The site on this DNA-packaging protein from Thomasclavelia posed a mixed chemical problem. An aspartate-rich loop lay beside helices bearing both charged and aliphatic side chains, so an antibody Fv had to accommodate acids, bases and hydrocarbon within one footprint. None of the binders described here was made or assayed; all structures and binding effects were computed.

The target sequence, possibly a single domain of the protein, was: MDQKNKSFYLEKIKILLDIDDTDIYDSKIEILLSGAINTLKKAGIPEIEKDSELATNYAICLALETSKLMDMDFNSDILQRLYITSVVTLRTEFTDEK

The starting Fv was: VH: EVQLVESGGGLVKPGGSLKLSCTASGFTFSKYWMSWVRQTPEKRLEWVAFISKDGSEKYYPDTVKGRFTISRDNAENTLYLQMSSLKSEDTAIYYCARLFDRVIKYWGLGTTLTVSS VL: DIQMTQSPSSLSASLGGRVTITCKASQDVYFELAWYQHKPGKGPRLLIHYAALLRPGIPSRFSGSGSGRDYSFSISNLEPEDVATYYCLQDYDLWSFGAGTKLELK

Backbone model:
């Protein structure tokens, strides 16, 4: 993932996890982002460009996966519901159809 | 505690000029995009300007483009709005707003501009 | 430009009651929809962002939902401090505010 996409998703992850008021987690999120991306790839969700219509769905998925890797209680029931909807949307878009 | 305090509002005649200021405290000012948003007498909210963290990018709606200039001084933790060629429809309460990923989590208290003969 | 149609323009409701406000966008805004509370003499207050995520410290009697173009905001168990004007904001493509909904108590 290039630097412009990393910066875009870092900001979205921070606001989704309500940690945008601080930068103390930024380095940890950047390190863990590759793990979150790989988890989603194994689930059939490729990297999504920042200017895609699917970027918000992907950001929601990255936020939840990153929060799991941070071993912190950033999750909410509402974020988990948005995650489920987003995973379904993204898998439908990238299902191989002939 | 995040605080945004606007000042410099007042009564101005049509065609006049005025500069608004917003002093920021309780956060690292240079790490956030900032905005001016106004509330008209009809209670509508309208964005007026956006400015990037370092001040290099500035955006305006057509209604104010060419008449208003947003600027910032990161050393003084201050946001500015220079307004010229003022019209009666510019009458509003002007709010300073702190942005993160286009989300406004913090607004100031507002400063009132009245454009009247 | 994305147009936001907010309904109704005003509401009158009883203490302890429930109200619902809607915003319809002229195109998909992909959950990038926020709800603000505004009282005279104060700056607007963010209640909800990403259509449904309550900001920490906001009471759970406030809720939001929706997707695509259609978004809803509800207040249950109305209290006197809920008297305000409420606005939606889409931030997917620049900003567009709804026209506002003035909530009053009966």
């Amino acid at each position: 993932m290039d630097q412009k996409n990393k910066s875009f998703y870092l900001e979205k992850i921070k606001i989704l996890l309500d940690i945008d008021d601080t930068d103390i987690y930024d380095s940890k999120i950047e390190i863990l982002l590759s793990g979150a991306i790989n988890t989603l790839k194994k689930a059939g969700i490729p990297e999504i460009e920042k200017d895609s219509e699917l970027a918000t769905n992907y950001a929601i998925c990255l936020a939840l996966e990153t929060s799991k890797l941070m071993d912190m209680d950033f999750n909410s029931d509402i974020l988990q519901r948005l995650y489920i909807t987003s995973v379904v949307t993204l898998r439908t878009e990238f299902t191989d159809e002939k | 505690e995040v605080q945004l305090v606007e000042s410099g509002g007042g009564l101005v005649k049509p065609g006049g000029s005025l500069k608004l200021s917003c002093t920021a405290s309780g956060f690292t000012f240079s790490k956030y995009w900032m905005s001016w948003v106004r509330q008209t007498p009809e209670k509508r909210l309208e964005w007026v300007a956006f400015i990037s963290k370092d001040g290099s990018e500035k955006y305006y709606p057509d209604t104010v483009k060419g008449r208003f200039t947003i600027s910032r001084d990161n050393a003084e933790n201050t946001l500015y709005l220079q307004m010229s060629s003022l019209k009666s429809e510019d009458t509003a309460i002007y709010y300073c707003a702190r942005l993160f990923d286009r989300v406004i989590k913090y607004w100031g208290l507002g400063t009132t501009l009245t454009v009247s003969s | 430009d994305i147009q936001m149609t907010q309904s109704p323009s005003s509401l009158s409701a009883s203490l302890g009651g429930r109200v619902t406000i809607t915003c319809k966008a002229s195109q998909d805004v992909y959950f990038e929809l926020a709800w603000y509370q505004h009282k005279p003499g104060k700056g607007p207050r963010l209640l909800i962002h990403y259509a449904a995520l309550l900001r920490p410290g906001i009471p759970s009697r406030f809720s939001g939902s929706g997707s695509g173009r259609d978004y809803s905001f509800s207040i249950s168990n109305l209290e006197p401090e809920d008297v305000a004007t409420y606005y939606c904001l889409q931030d997917y493509d620049l900003w567009s505010f709804g026209a506002g909904t003035k909530l009053e108590l009966k």

HC and LC mark residues of the binder's heavy and light chains, numbered sequentially along each chain. Each mutant was built from and compared with the baseline, the best design up to that point.

With HC Tyr32 to Trp, the interface was predicted to bind far worse. The CDR-H1 tyrosine had hydrogen-bonded to the backbone of target Asp20, in the acidic loop. The mutant could not be placed reliably, so its contacts were unknown, but a bulkier indole with a differently positioned donor may have been unable to reproduce that bond.

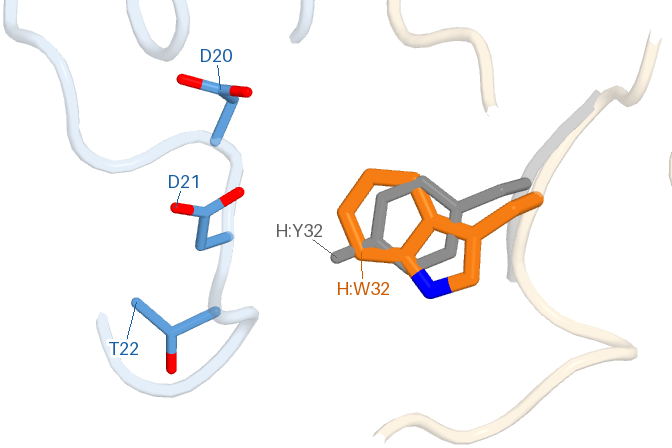
HC Tyr32 to Trp near target Asp20, Asp21 and Thr22, with the old side chain in gray, the new one in orange and target residues in blue. The close-ups each come from a single predicted structure, whose polar contacts are dashed; the text goes by what most predictions agree on, which may be fewer bonds.

The computed effect of HC Lys31 to Glu was to weaken binding. This CDR-H1 lysine had formed a salt bridge with target Asp23. The mutant's pose was uncertain, though reversing the charge would be expected to turn that attraction into repulsion.

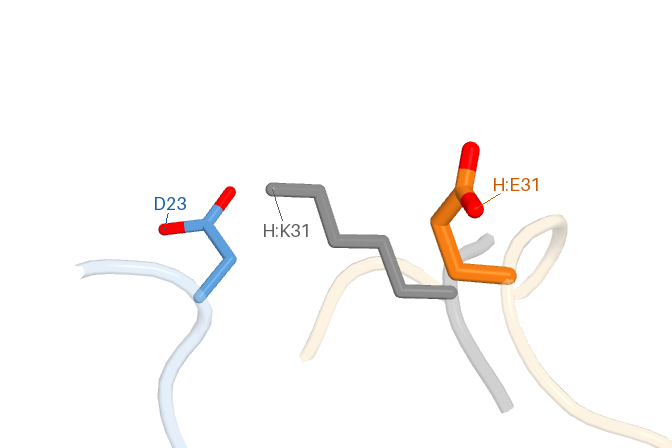
HC Lys31 to Glu beside target Asp23.

Introducing LC Glu32 to Tyr sharply lowered predicted binding. From CDR-L1, the glutamate had paired with target Lys12 while hydrogen-bonding to and resting against target Thr56. No dependable complex emerged with tyrosine, which lacked the charge for the salt bridge and was perhaps too large for the space.

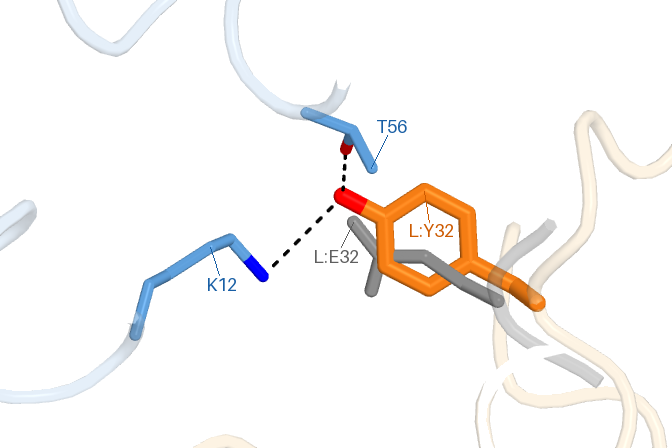
LC Glu32 to Tyr with target Lys12 and Thr56.

Against the baseline, HC Tyr32 to Gln was predicted to give a much poorer binder. Glutamine could in principle have inherited the hydrogen bond to the backbone of target Asp20, yet its binding mode remained unresolved. Together with the tryptophan result, this suggested that the position needed tyrosine's particular reach and shape, and that a donor alone was insufficient.

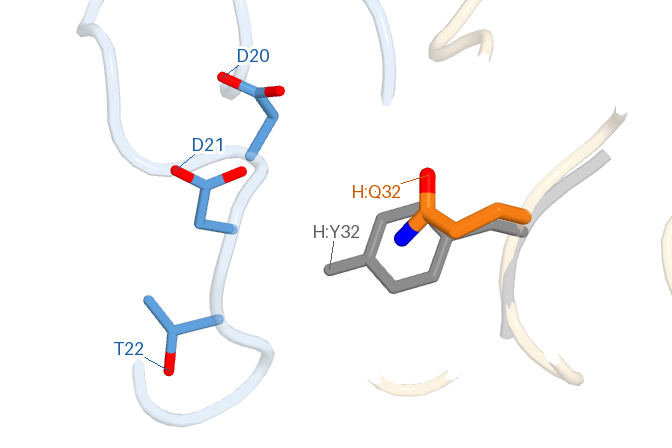
HC Tyr32 to Gln next to target Asp20, Asp21 and Thr22.

The LC Tyr50 to Gln mutant was modelled as by far the weaker binder. The CDR-L2 tyrosine had hydrogen-bonded to target Lys12 and lain against target Ile15, Leu16 and Thr56. The mutant had no trustworthy pose; a flexible, polar amide was probably a poor replacement for a ring on this largely nonpolar helical surface.

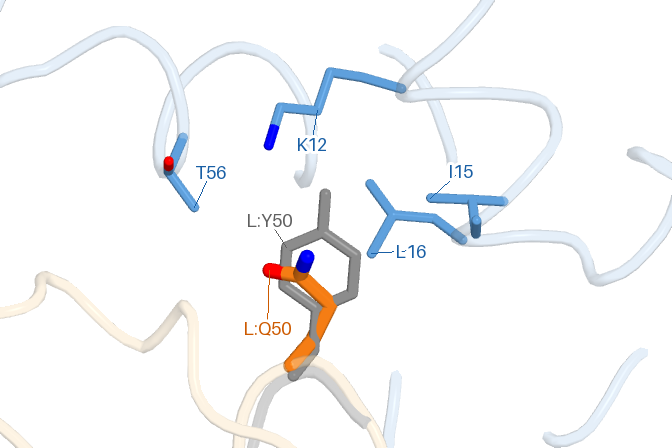
LC Tyr50 to Gln among target Lys12, Ile15, Leu16 and Thr56.

Between the baseline and a mutant combining HC Arg98 to Ala with HC Phe100 to Ile, the prediction strongly favored the baseline. In CDR-H3, the arginine had made salt bridges to target Asp20 and Asp21, and the phenylalanine had nestled against target Glu11, Lys14, Ile15 and Asp20. The new geometry was uncertain, and either the missing charge or the missing ring could have been responsible.

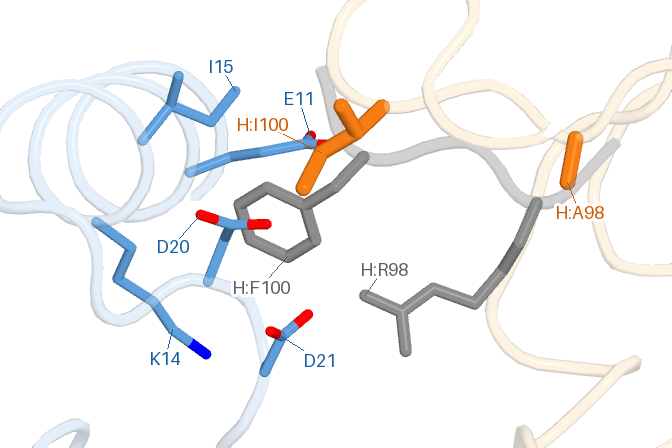
HC Arg98 to Ala and HC Phe100 to Ile with target Glu11, Lys14, Ile15, Asp20 and Asp21.

With HC Tyr32 to Gln and HC Phe100 to Asp together, the computed interface bound far worse. The pair removed both the tyrosine bonded to target Asp20 and the ring covering target Ile15, and yielded no convincing pose. An aspartate near target Glu11 and Asp20 looked unfavorable, but the glutamine had already caused a large predicted loss alone, so the aspartate's share could not be judged.

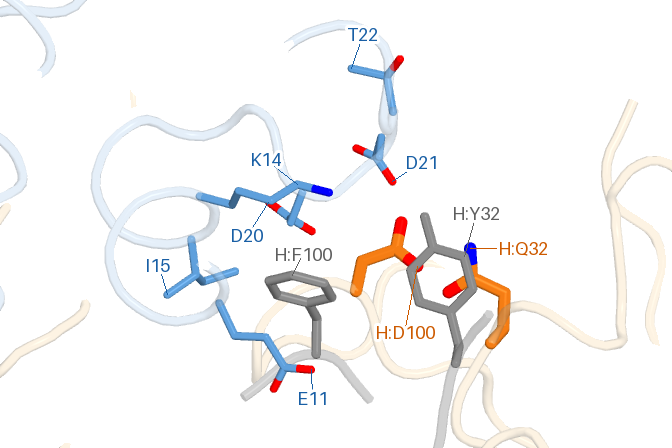
HC Tyr32 to Gln and HC Phe100 to Asp, laid onto the baseline's pose, with target Glu11, Lys14, Ile15, Asp20, Asp21 and Thr22.

The predicted effect of HC Arg98 to Gly plus HC Asp101 to Gln was to weaken binding greatly. The aspartate, also in CDR-H3, had formed a salt bridge with target Lys12 despite lying near the like-charged target Glu11. Neutralizing it should have eased that repulsion, but the mutant gave up this bridge along with the arginine's bridges to the acidic loop, and glycine may have loosened CDR-H3. The pose was undetermined, and neither mutation could be singled out.

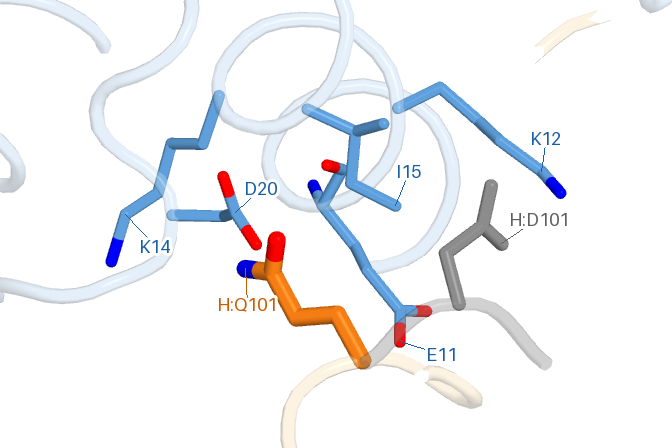
HC Asp101 to Gln with target Glu11, Lys12, Lys14, Ile15 and Asp20.

Introducing LC Tyr30 to His raised predicted binding. The CDR-L1 tyrosine had simply leaned on target Glu53, a loop residue. Histidine kept that contact and added a hydrogen bond to the same residue's backbone, plausibly because its smaller ring brought a donor to the right distance. This mutant became the baseline.

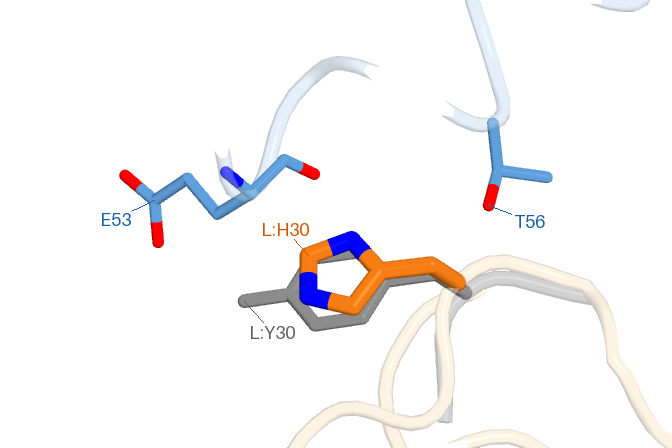
LC Tyr30 to His near target Glu53 and Thr56.

Against this baseline, HC Lys105 to Gln was expected to make a poorer binder. The CDR-H3 lysine had touched target Ile15 and formed salt bridges with target Asp18, Asp20 and Asp21. Glutamine offered only a hydrogen bond to target Asp20, and HC Tyr106 lost its bond to target Asp21. LC Arg55 gained salt bridges to target Asp18 and Asp20, but apparently could not replace a cation seated within the acidic cluster.

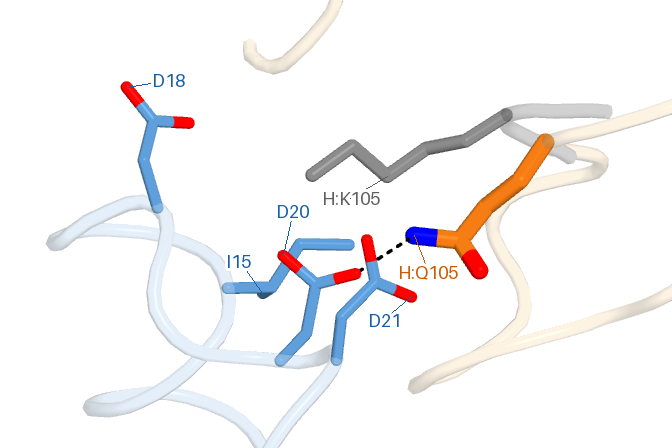
HC Lys105 to Gln with target Ile15, Asp18, Asp20 and Asp21.

The LC Tyr50 to Phe mutant was computed to be the stronger binder. It gave up the hydrogen bond to target Lys12 but still covered target Ile15, Leu16 and Thr56. Read alongside the glutamine mutant, this implied that the ring was what mattered; the hydroxyl may have cost more to desolvate than its bond returned. The phenylalanine was carried forward.

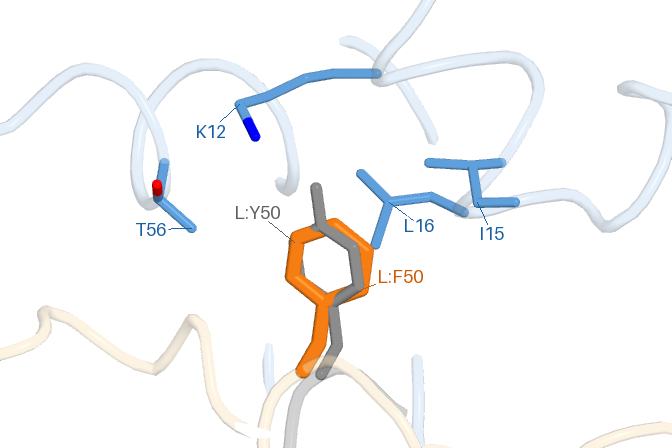
LC Tyr50 to Phe among target Lys12, Ile15, Leu16 and Thr56.

Of the baseline and a mutant pairing LC Phe50 to Leu with LC Leu53 to Met, the baseline was predicted to bind much better. LC Leu53 had extended the nonpolar face of CDR-L2 beyond the phenylalanine, onto target Leu16, Ile78 and Leu79. Both replacements were hydrophobic, yet no reliable pose was found. Shape therefore seemed to matter here, although the two mutations could not be separated.

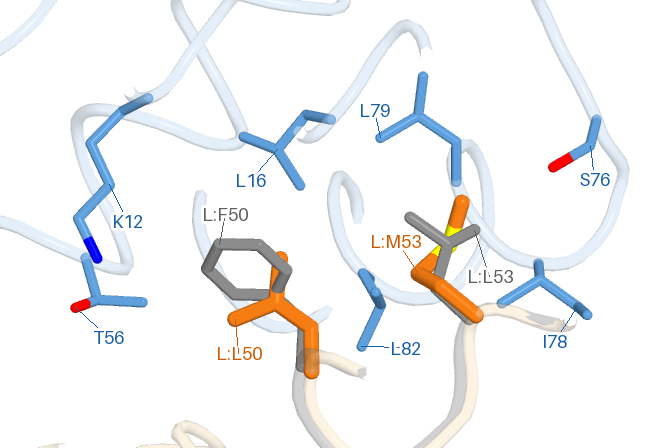
LC Phe50 to Leu and LC Leu53 to Met with target Lys12, Leu16, Thr56, Ser76, Ile78, Leu79 and Leu82.

With HC Phe100 to Tyr, the modelled interface bound worse. The ring still met target Glu11, Lys14, Ile15 and Asp20, while HC Tyr106 slipped off target Asp21. The added hydroxyl found no hydrogen-bond partner on the target and may have been costly to accommodate, but the contacts explained the loss only partly.

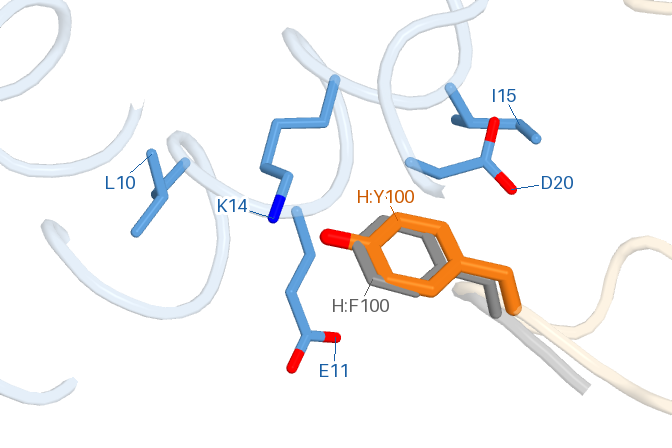
HC Phe100 to Tyr with target Leu10, Glu11, Lys14, Ile15 and Asp20.

The expected effect of LC Leu53 to Phe was to weaken binding severely. Leucine had fitted against target Leu16, Ile78 and Leu79, whereas the mutant could not be positioned with any certainty. A larger, rigid ring may have crowded these helical side chains.

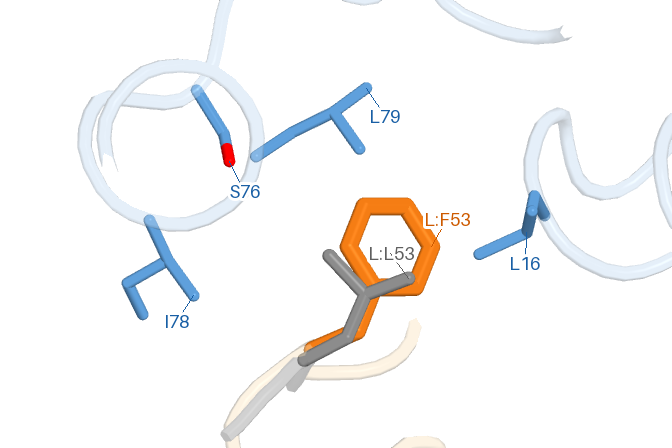
LC Leu53 to Phe near target Leu16, Ser76, Ile78 and Leu79.

Introducing HC Leu99 to Val together with LC Phe31 to Ile raised predicted binding. Neither leucine nor valine at HC position 99, in CDR-H3, kept steady contact with the target. In CDR-L1, the baseline's phenylalanine had only grazed target Thr56 and Asn57, whereas isoleucine settled against target Thr56. Elsewhere, HC Lys105 lost its contact with target Ile15. A closer CDR-L1 fit or an indirect adjustment of CDR-H3 could have accounted for the gain, so neither mutation took the credit alone. Both were kept.

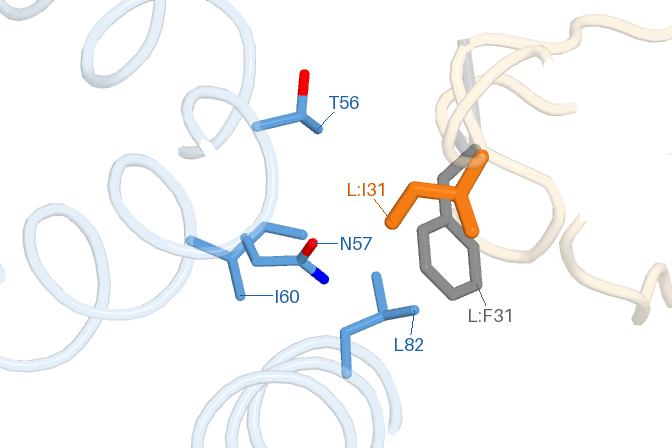
LC Phe31 to Ile with target Thr56, Asn57, Ile60 and Leu82.

The best design overall thus carried LC Tyr30 to His, LC Phe31 to Ile, LC Tyr50 to Phe and HC Leu99 to Val. Its interface was modelled with confidence, and it was predicted to bind far better than the starting Fv.

Its sequence was: VH: EVQLVESGGGLVKPGGSLKLSCTASGFTFSKYWMSWVRQTPEKRLEWVAFISKDGSEKYYPDTVKGRFTISRDNAENTLYLQMSSLKSEDTAIYYCARVFDRVIKYWGLGTTLTVSS VL: DIQMTQSPSSLSASLGGRVTITCKASQDVHIELAWYQHKPGKGPRLLIHFAALLRPGIPSRFSGSGSGRDYSFSISNLEPEDVATYYCLQDYDLWSFGAGTKLELK

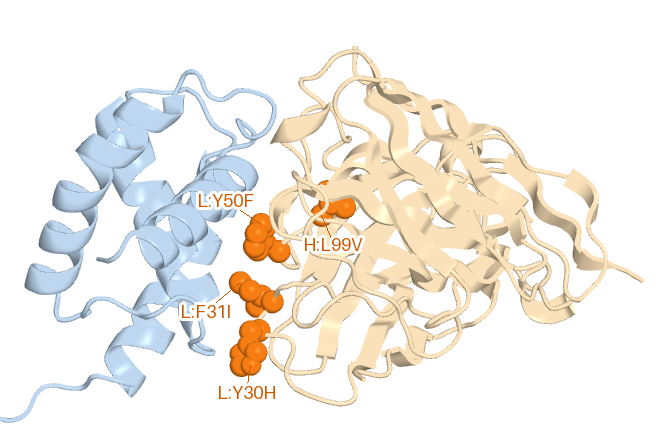
The final complex, with the target in pale blue, the binder in pale orange and side chains that differed from the start as orange spheres.

Overall, the predictions favored a binder that met the target's acidic loop, from Asp18 to Asp23, with positive charge at HC Lys31 and HC Lys105, and with HC Tyr32 reaching the backbone. Target Lys12 was best served by keeping the carboxylate of LC Glu32. HC Arg98 and HC Asp101 completed these charge networks, though neither was changed alone. The surface around target Ile15, Leu16 and Ile78 favored plain phenyl rings at HC Phe100 and LC Phe50, with a compact leucine at LC position 53. Near target Glu53 and Thr56, the favored residues were a backbone-bonding LC His30 and, less certainly, LC Ile31. The predictions argued against removing or reversing paired charges, replacing HC Tyr32, putting polar groups on or in place of the phenyl rings, and adding bulk at LC positions 32 and 53.